Changing a minibinder against an HsdR N-terminal domain

The surface this binder covers combines strands, short helical stretches and loops, with hydrophobic side chains lying among polar and charged ones. It belongs to the target, a type I restriction enzyme HsdR N-terminal domain-containing protein from a Parachlamydiaceae bacterium. Nothing here is measured: every structure and every effect on binding is a computed prediction.

Target sequence: MSLYCPIRNKSVANLPEERVRVHFLNYLITEKGFPKASFVLEQQLSQMPHLNLQEQKIPNRRADIICFGKNIHPEHEFFPLLLIECKAVKLTKRTMNQLMGYNHFLQAYFIAAVNDHEVQFAWFDEVSQQHQFAKEIPAYSALRGAVVSLSVPVPVPDS

Starting binder, 72 residues: SKENAKELVKELIKKAVKEDDPMQYIVVLYSLLKLVITGTPAEVRKALEEDEDIQDELTKEEIEELIEKLDQ

Here is the predicted structure of the unmutated complex.
């Protein structure tokens, strides 16, 4: 049986990691209210629109899944709300540490690692100055609301 | 020229944002804009003809129009 990717609108190889990605995308869309249009798949970290043309030592890596938010950041029309790494294997501390390392450059508000059995959801809490962890991703509206309430958007026209 | 291609990419971005097009497409357009600003015409043409993300997300018509603008 072939897999259909709902974001790329095409058939993809029926491989274990691709099954995790497709299943989780469908779950986020249907059960957690994530807009289909908000997702970017398998894209170079350095090519994201919120990162400037300036040279930085950004890893030469493609992100598995990024969910962008529109107007959630005071300086960028589009900003990463959630970065997700899909695995066909057990999630380990190394998995989360690598994801946190990638997120140092990407600066998504939330990160998650996922496999067939579990989700590890995390964010940096400014009050405690530590990452916090959960075993479920909140609904899209809750994630967006948390970010917007912490940031006061500047009411200016598009640049 | 690169300037003509740059203006077309900017127009494509404005339209895509206004119409709430998928972020997958919008990200590729921003990546292309960066290349048009920083790259040589030869590099831009090579990307338009060969880059997998551009080929996946832009239509053949959009790519052809960009090449035409680049060549003007």
């Amino acid at each position: 049986m072939s897999l259909y990717c709902p974001i790329r609108n095409k058939s993809v190889a029926n491989l274990p990691e691709e099954r995790v990605r497709v299943h989780f995308l469908n779950y986020l869309i249907t059960e957690k209210g994530f807009p289909k249009a908000s997702f970017v798949l398998e894209q170079q970290l350095s090519q994201m629109p919120h990162l400037n043309l300036q040279e930085q030592k950004i890893p030469n890596r493609r992100a598995d899944i990024i969910c962008f938010g529109k107007n959630i950041h005071p300086e960028h029309e589009f900003f990463p709300l959630l970065l997700i790494e899909c695995k066909a294997v057990k999630l380990t501390k190394r998995t989360m540490n690598q994801l946190m390392g990638y997120n140092h450059f990407l600066q998504a508000y939330f990160i998650a690692a996922v496999n067939d059995h579990e989700v590890q959801f995390a964010w940096f809490d400014e009050v405690s100055q530590q990452h916090q962890f959960a075993k479920e991703i909140p609904a899209y509206s809750a994630l967006r609301g948390a970010v917007v309430s912490l940031s006061v958007p500047v009411p200016v026209p598009d640049s | 020229s690169k300037e003509n291609a740059k203006e077309l990419v900017k127009e494509l971005i404005k339209k895509a944002v206004k119409e709430d097009d998928p972020m997958q497409y919008i990200v590729v357009l921003y990546s292309l804009l960066k290349l048009v600003i920083t790259g040589t015409p030869a590099e831009v043409r090579k990307a338009l003809e060969e880059d997998e993300d551009i080929q996946d997300e832009l239509t053949k018509e959009e790519i052809e129009e960009l090449i035409e603008k680049l060549d003007q």

The binder's helix 2 supplies most of the contact. Its M23 makes a backbone hydrogen bond with target A37 and packs against target A37, S38, F68 and F78, while binder Q24, I26, V27, Y30, S31, K34 and I37 continue along the surface. Binder V17 also rests on target F78. Salt bridges join binder D20 to target K70, binder D53 to target R62, and binder D56 to target R8 and K10.

Each step changes the binder and compares the result with the baseline, the best design so far.

Step 1. Problem: True or false: D20->E/D21->S/Y30->K would boost the binder's predicted affinity. Solution: False; predicted affinity stays about level. In the binder's loop, E20 gives up the salt bridge to target K70 and only grazes target A37, as position 21 does before and after. On helix 2, K30 keeps the tyrosine's contact with target P49 and adds target F78, plausibly through the hydrocarbon part of lysine. The effects may be small or may cancel. The baseline stays.

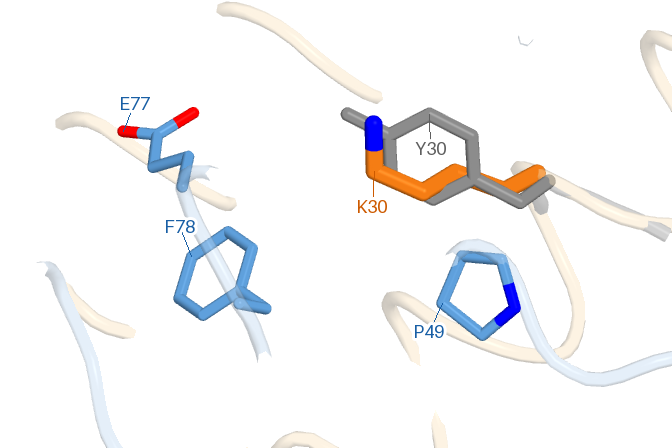
Y30->K beside target P49, E77 and F78, with the old side chain in gray, the new one in orange and target residues in blue. These views use one predicted model apiece and draw its polar contacts as dashes; a bond that most other predictions lack is treated as absent in the text.

Step 2. Problem: Only variants predicted to bind better are worth making. Does K15->R qualify? Solution: It doesn't; predicted binding drops sharply. Binder K15, on helix 1, has no stable contact with the target, and arginine preserves its charge, yet the variant cannot be placed on the target with confidence. The contacts do not explain this, and the change is dropped.

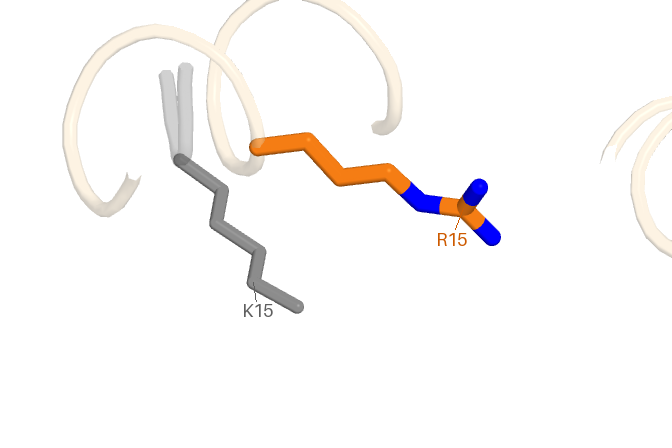
K15->R overlaid on the baseline's pose, with no target residue near enough to draw.

Step 3. Problem: How does S31->G look for binding? Solution: Promising: predicted binding improves. Binder S31, in helix 2, presses against target Q47, whereas glycine only brushes it. In the new model, binder K34 also hydrogen-bonds to the backbone of target S46, M48 and L51, while binder V27 leaves target P49. Glycine usually costs a helix some stability, but removing the side chain may let this one settle more comfortably against the target. This variant becomes the baseline.

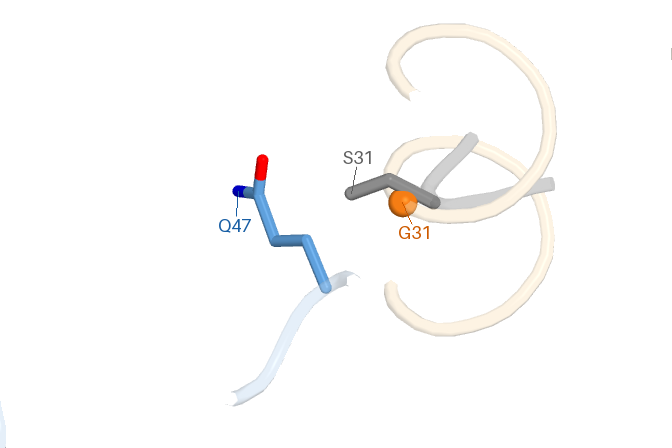
S31->G beside target Q47.

Step 4. Problem: In what direction, if any, would Y30->V move binding? Solution: No clear direction; predicted binding stays put. Valine on helix 2 still packs against target P49. Elsewhere, binder D53 gains a hydrogen bond to target Q43, while binder Q24, I26 and V27 lose their packing against target V40, F78 and F68, respectively. Together with the lysine in step 1, this suggests that P49 can be covered without an aromatic ring. The baseline keeps Y30.

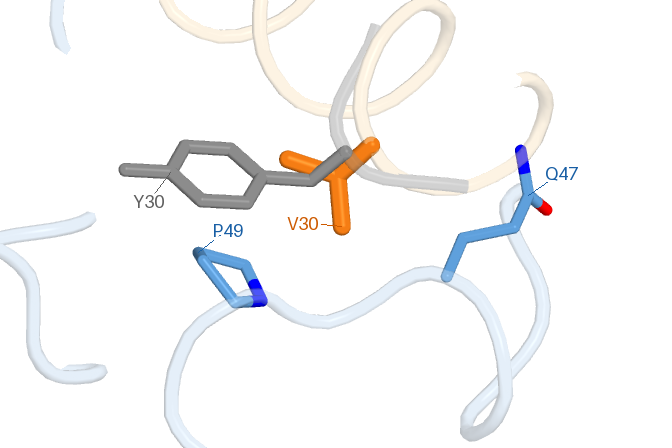
Y30->V beside target Q47 and P49.

Step 5. Problem: Up, down or flat: binding after Q24->F/V27->I/K34->Y? Solution: Far down in the prediction, with no reliable binding position. All three changes lie on helix 2. In the baseline, binder Q24 packs against target V40 and hydrogen-bonds to the backbone of target L41, binder V27 sits against target V40, Q43 and F68, and binder K34 bonds to the target backbone while resting on target L53. Phenylalanine has no side-chain hydrogen-bonding group, isoleucine adds bulk, and tyrosine lacks lysine's flexible, charged tip. Any of these could be responsible, and none is kept.

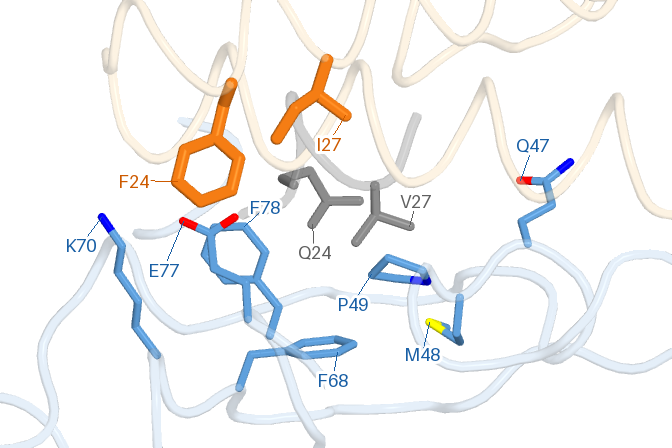
V27->I and Q24->F overlaid on the baseline's pose, with target Q47, M48, P49, F68, K70, E77 and F78.

Step 6. Problem: Does V28->F/K34->E/D53->G do anything to binding at all? Solution: Yes, it is predicted to weaken it greatly, and the model finds no trustworthy placement. Binder V28, which only skims target Q43, becomes a bulky ring. Glutamate at binder 34 cannot donate hydrogen bonds to the backbone carbonyls that lysine presumably uses. Glycine at binder 53, on helix 4, removes the charge that pairs with target R62. Their separate costs are unknown, and the baseline stands.

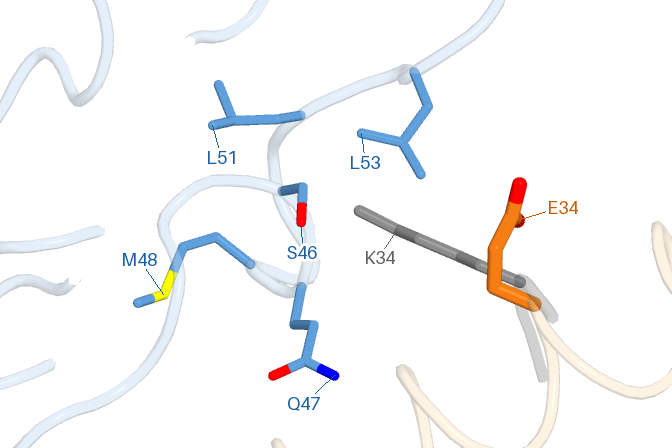
K34->E with target S46, Q47, M48, L51 and L53.

Step 7. Problem: True or false: I26->W would raise predicted affinity. Solution: False; predicted affinity falls steeply. Binder I26 packs against target F78, and tryptophan keeps that contact and reaches target P49 too. Binder Y30 picks up target M48, but farther along helix 2, binder I37 loses target L53. The large ring may nudge the helix out of its best fit, so added contact need not mean a better interface. I26 stays.

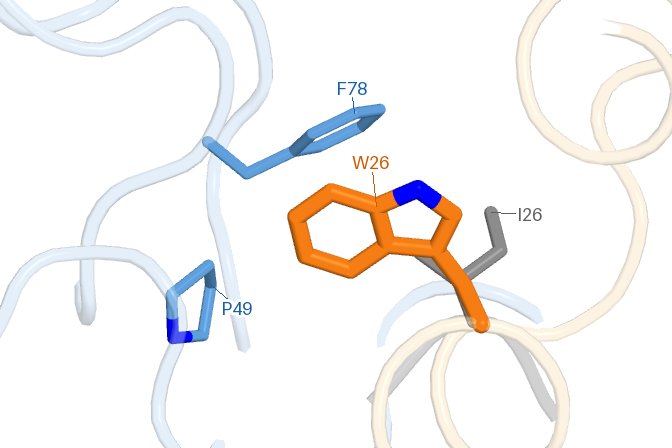
I26->W beside target P49 and F78.

Step 8. Problem: If the budget covers only predicted improvements, does I37->V/D53->P/D56->R qualify? Solution: It doesn't; predicted binding goes far down. The shorter valine at binder 37 no longer reaches target L53. On helix 4, binder P53 loses the salt bridge to target R62, and binder R56 loses those to target R8 and K10. Proline may also distort the helix, and arginine brings positive charge toward an already positive patch. The losses come together, so none can be singled out, and all three changes are dropped.

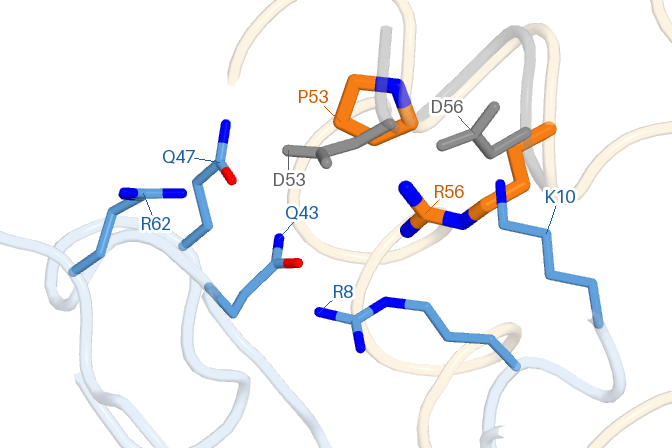
D56->R and D53->P with target R8, K10, Q43, Q47 and R62.

Step 9. Problem: How does D20->N/K34->D/D53->A look for binding? Solution: Poor; predicted binding deteriorates badly. Binder N20 holds target K70 by a hydrogen bond in place of a salt bridge. Binder D34 loses lysine's contacts and only grazes target N52, binder A53 exchanges the bridge to target R62 for a light touch on target Q43, and binder I37 slips off target L53. Since step 1 tolerates losing the K70 bridge, positions 34 and 53 are the likelier causes. The baseline is unchanged.

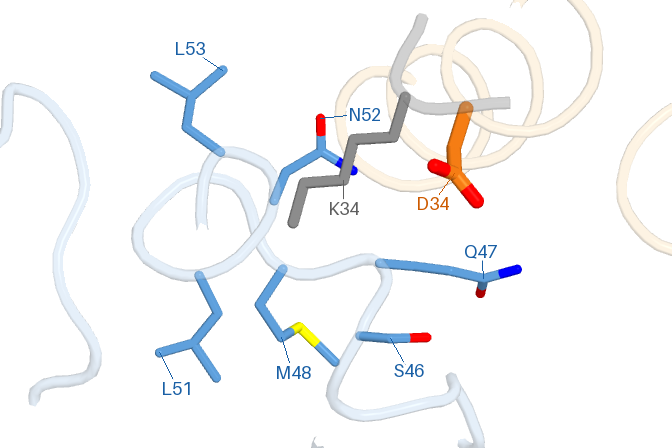
K34->D with target S46, Q47, M48, L51, N52 and L53.

Step 10. Problem: Which way, if any, would V27->L/I37->E/D51->S move binding? Solution: Steeply downward, the model predicts. Binder L27 retains target V40, Q43 and F68 and adds target M48 and P49, while binder M23 shifts from target A37 to target V40. Binder E37 loses target L53, a poor partner for a charged group. Binder position 51, in a loop, has no lasting contact either way. Crowding at 27 or lost hydrophobic cover at 37 could explain the fall. Nothing is carried forward.

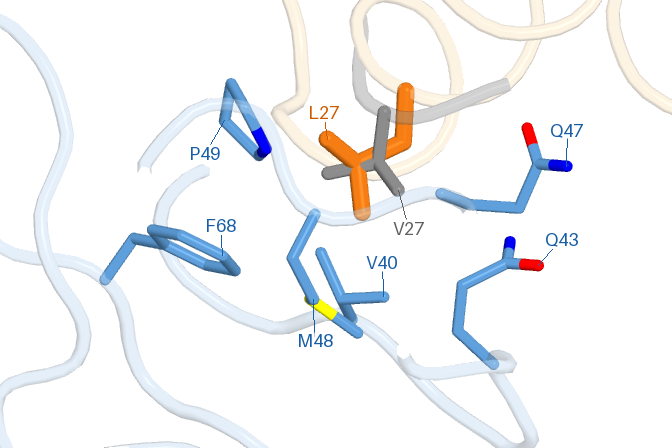
V27->L with target V40, Q43, Q47, M48, P49 and F68.

Step 11. Problem: Up, down or flat: binding after K60->Q? Solution: About flat in the prediction. Binder position 60, on helix 5, makes no stable target contact as lysine or as glutamine, so its charge seems to matter little. The baseline stays as it is.

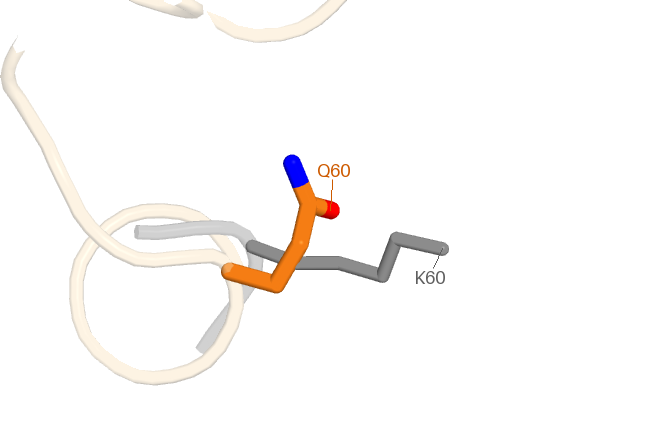
K60->Q, with no target residue near enough to draw.

Step 12. Problem: Does Q24->M/D56->E/E57->Q do anything to binding? Solution: Yes, predicted binding weakens severely, and the binder's position becomes uncertain. Methionine at binder 24 could still cover target V40 but lacks the amide suited to bonding with the backbone of target L41. Glutamate at binder 56 keeps its charge but is longer, which may misalign it with target R8 and K10. Binder E57 has no regular target contact to lose. These explanations remain untested individually, and the variant is set aside.

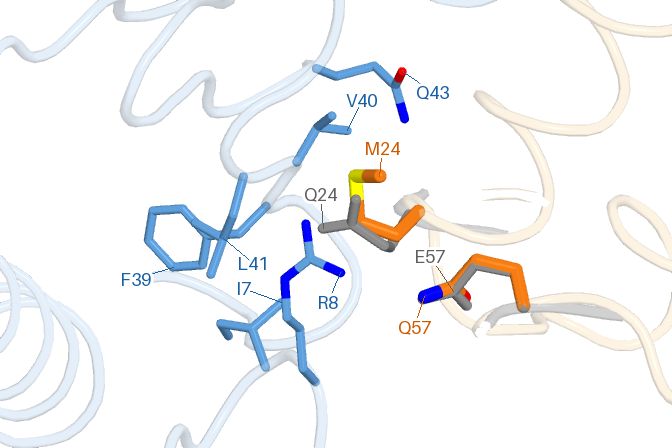
Q24->M and E57->Q overlaid on the baseline's pose, with target I7, R8, F39, V40, L41 and Q43.

Step 13. Problem: True or false: Q24->E/K34->R/I37->E would boost predicted affinity. Solution: False; predicted affinity goes down a long way. Binder E24 keeps glutamine's contacts, adds packing against target I7 and forms a salt bridge with target R8, while binder D56 loses its bridge to target K10. Binder R34 preserves the hydrogen bonds to the backbone of target S46, M48 and L51, but neither it nor binder E37 packs against target L53. Uncovering that leucine may outweigh the gains, although this combination cannot establish it. The baseline holds.

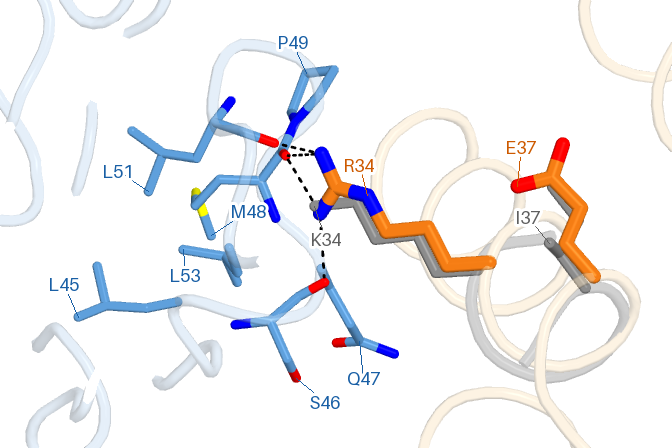
K34->R and I37->E with target L45, S46, Q47, M48, P49, L51 and L53.

Step 14. Problem: Only a predicted gain justifies making a variant. Does V17->T/D21->E/K60->Q qualify? Solution: It qualifies; predicted binding goes up. On helix 1, threonine is close to valine in shape and still packs against target F78, and binder position 17 now makes a backbone hydrogen bond with target K70. Binder positions 21 and 60 have no persistent target contact before or after, and K60->Q alone is neutral in step 11. T17 is therefore a plausible source of the gain, though it is not tested alone. All three changes enter the baseline.

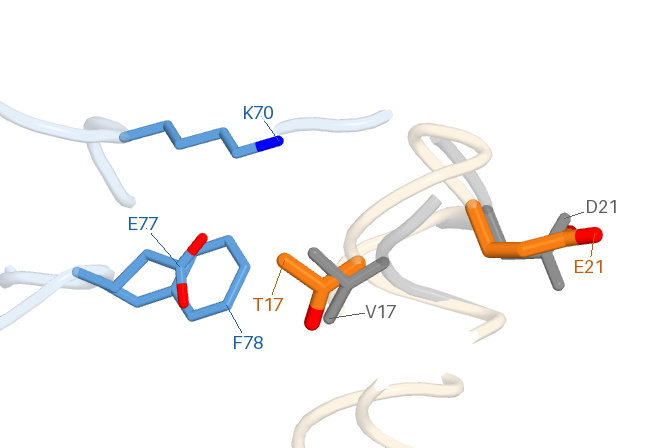
V17->T and D21->E with target K70, E77 and F78.

Step 15. Problem: How does L8->K/V9->T/D71->E look for binding? Solution: Poor; predicted binding deteriorates sharply, with no dependable placement on the target. Binder L8 and V9, on helix 1, and D71, on helix 5, have no stable target contacts, so the interface offers no explanation. Replacing hydrophobic residues with charged or polar ones may disturb the binder's own fold. The changes are dropped.

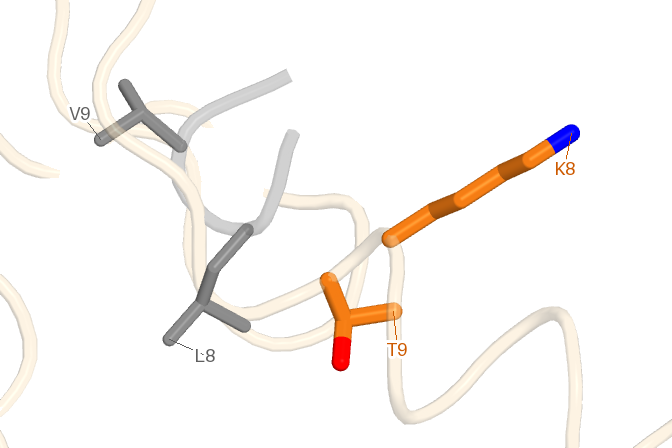
L8->K and V9->T overlaid on the baseline's pose, with no target residue near enough to draw.

Step 16. Problem: In what direction, if any, would V9->T/K10->E/V44->T move binding? Solution: Essentially none; predicted binding stays put. These binder positions, on helices 1 and 3, make no lasting target contact before or after. Because V9->T is tolerated here, it is unlikely to explain step 15 by itself, which shifts suspicion toward L8->K. The baseline is retained.

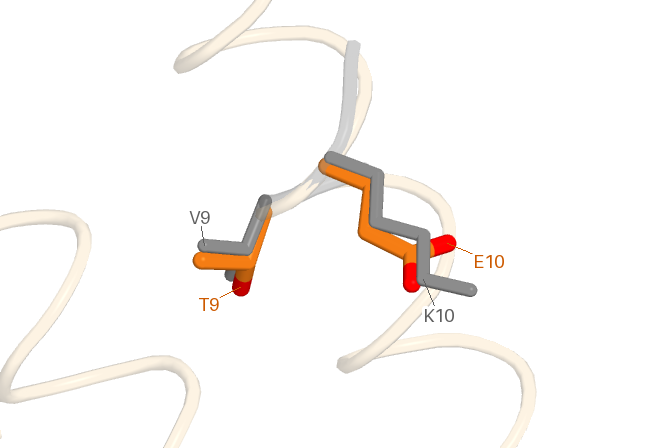
K10->E and V9->T, with no target residue near enough to draw.

The best design overall is the one from step 14, carrying V17->T/D21->E/S31->G/K60->Q. It is predicted to bind better than the starting binder, and its interface is modelled with confidence.

Final sequence: SKENAKELVKELIKKATKEDEPMQYIVVLYGLLKLVITGTPAEVRKALEEDEDIQDELTQEEIEELIEKLDQ

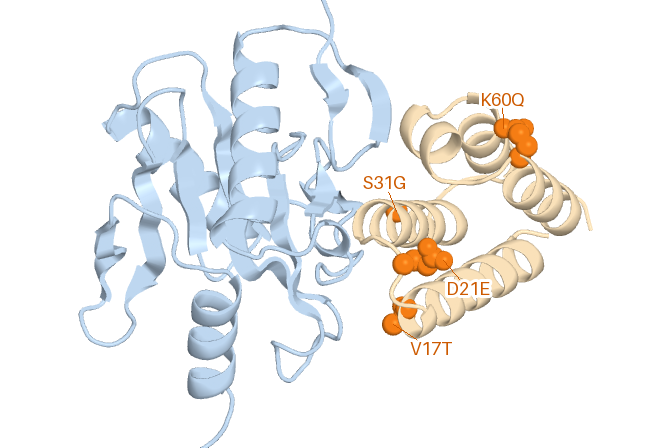
The whole final complex, with the target in pale blue, the binder in pale orange and side chains that differ from the start as orange spheres.

For this target, the predictions favor a closely fitting helix 2, with binder M23, I26 and V27 laying moderately sized hydrophobic side chains over target F78, F68 and V40. They favor glycine over serine at binder 31, facing target Q47, while binder 30 accepts several side chains against target P49. The best design also uses Q24 to bond to the backbone of target L41, K34 to bond to the backbone of target S46, M48 and L51, and both K34 and I37 to cover target L53. Around this core, binder T17 meets target K70 and F78, and acidic binder D53 and D56 pair with target R62 and K10. The bridge from binder D20 to target K70 appears less essential.

The predictions argue most directly against tryptophan at binder 26 and, for reasons unexplained, arginine at binder 15. Evidence from combined changes also discourages replacing binder Q24 or K34, enlarging V27, shortening or charging I37, removing the acids from helix 4, and placing a charge at L8.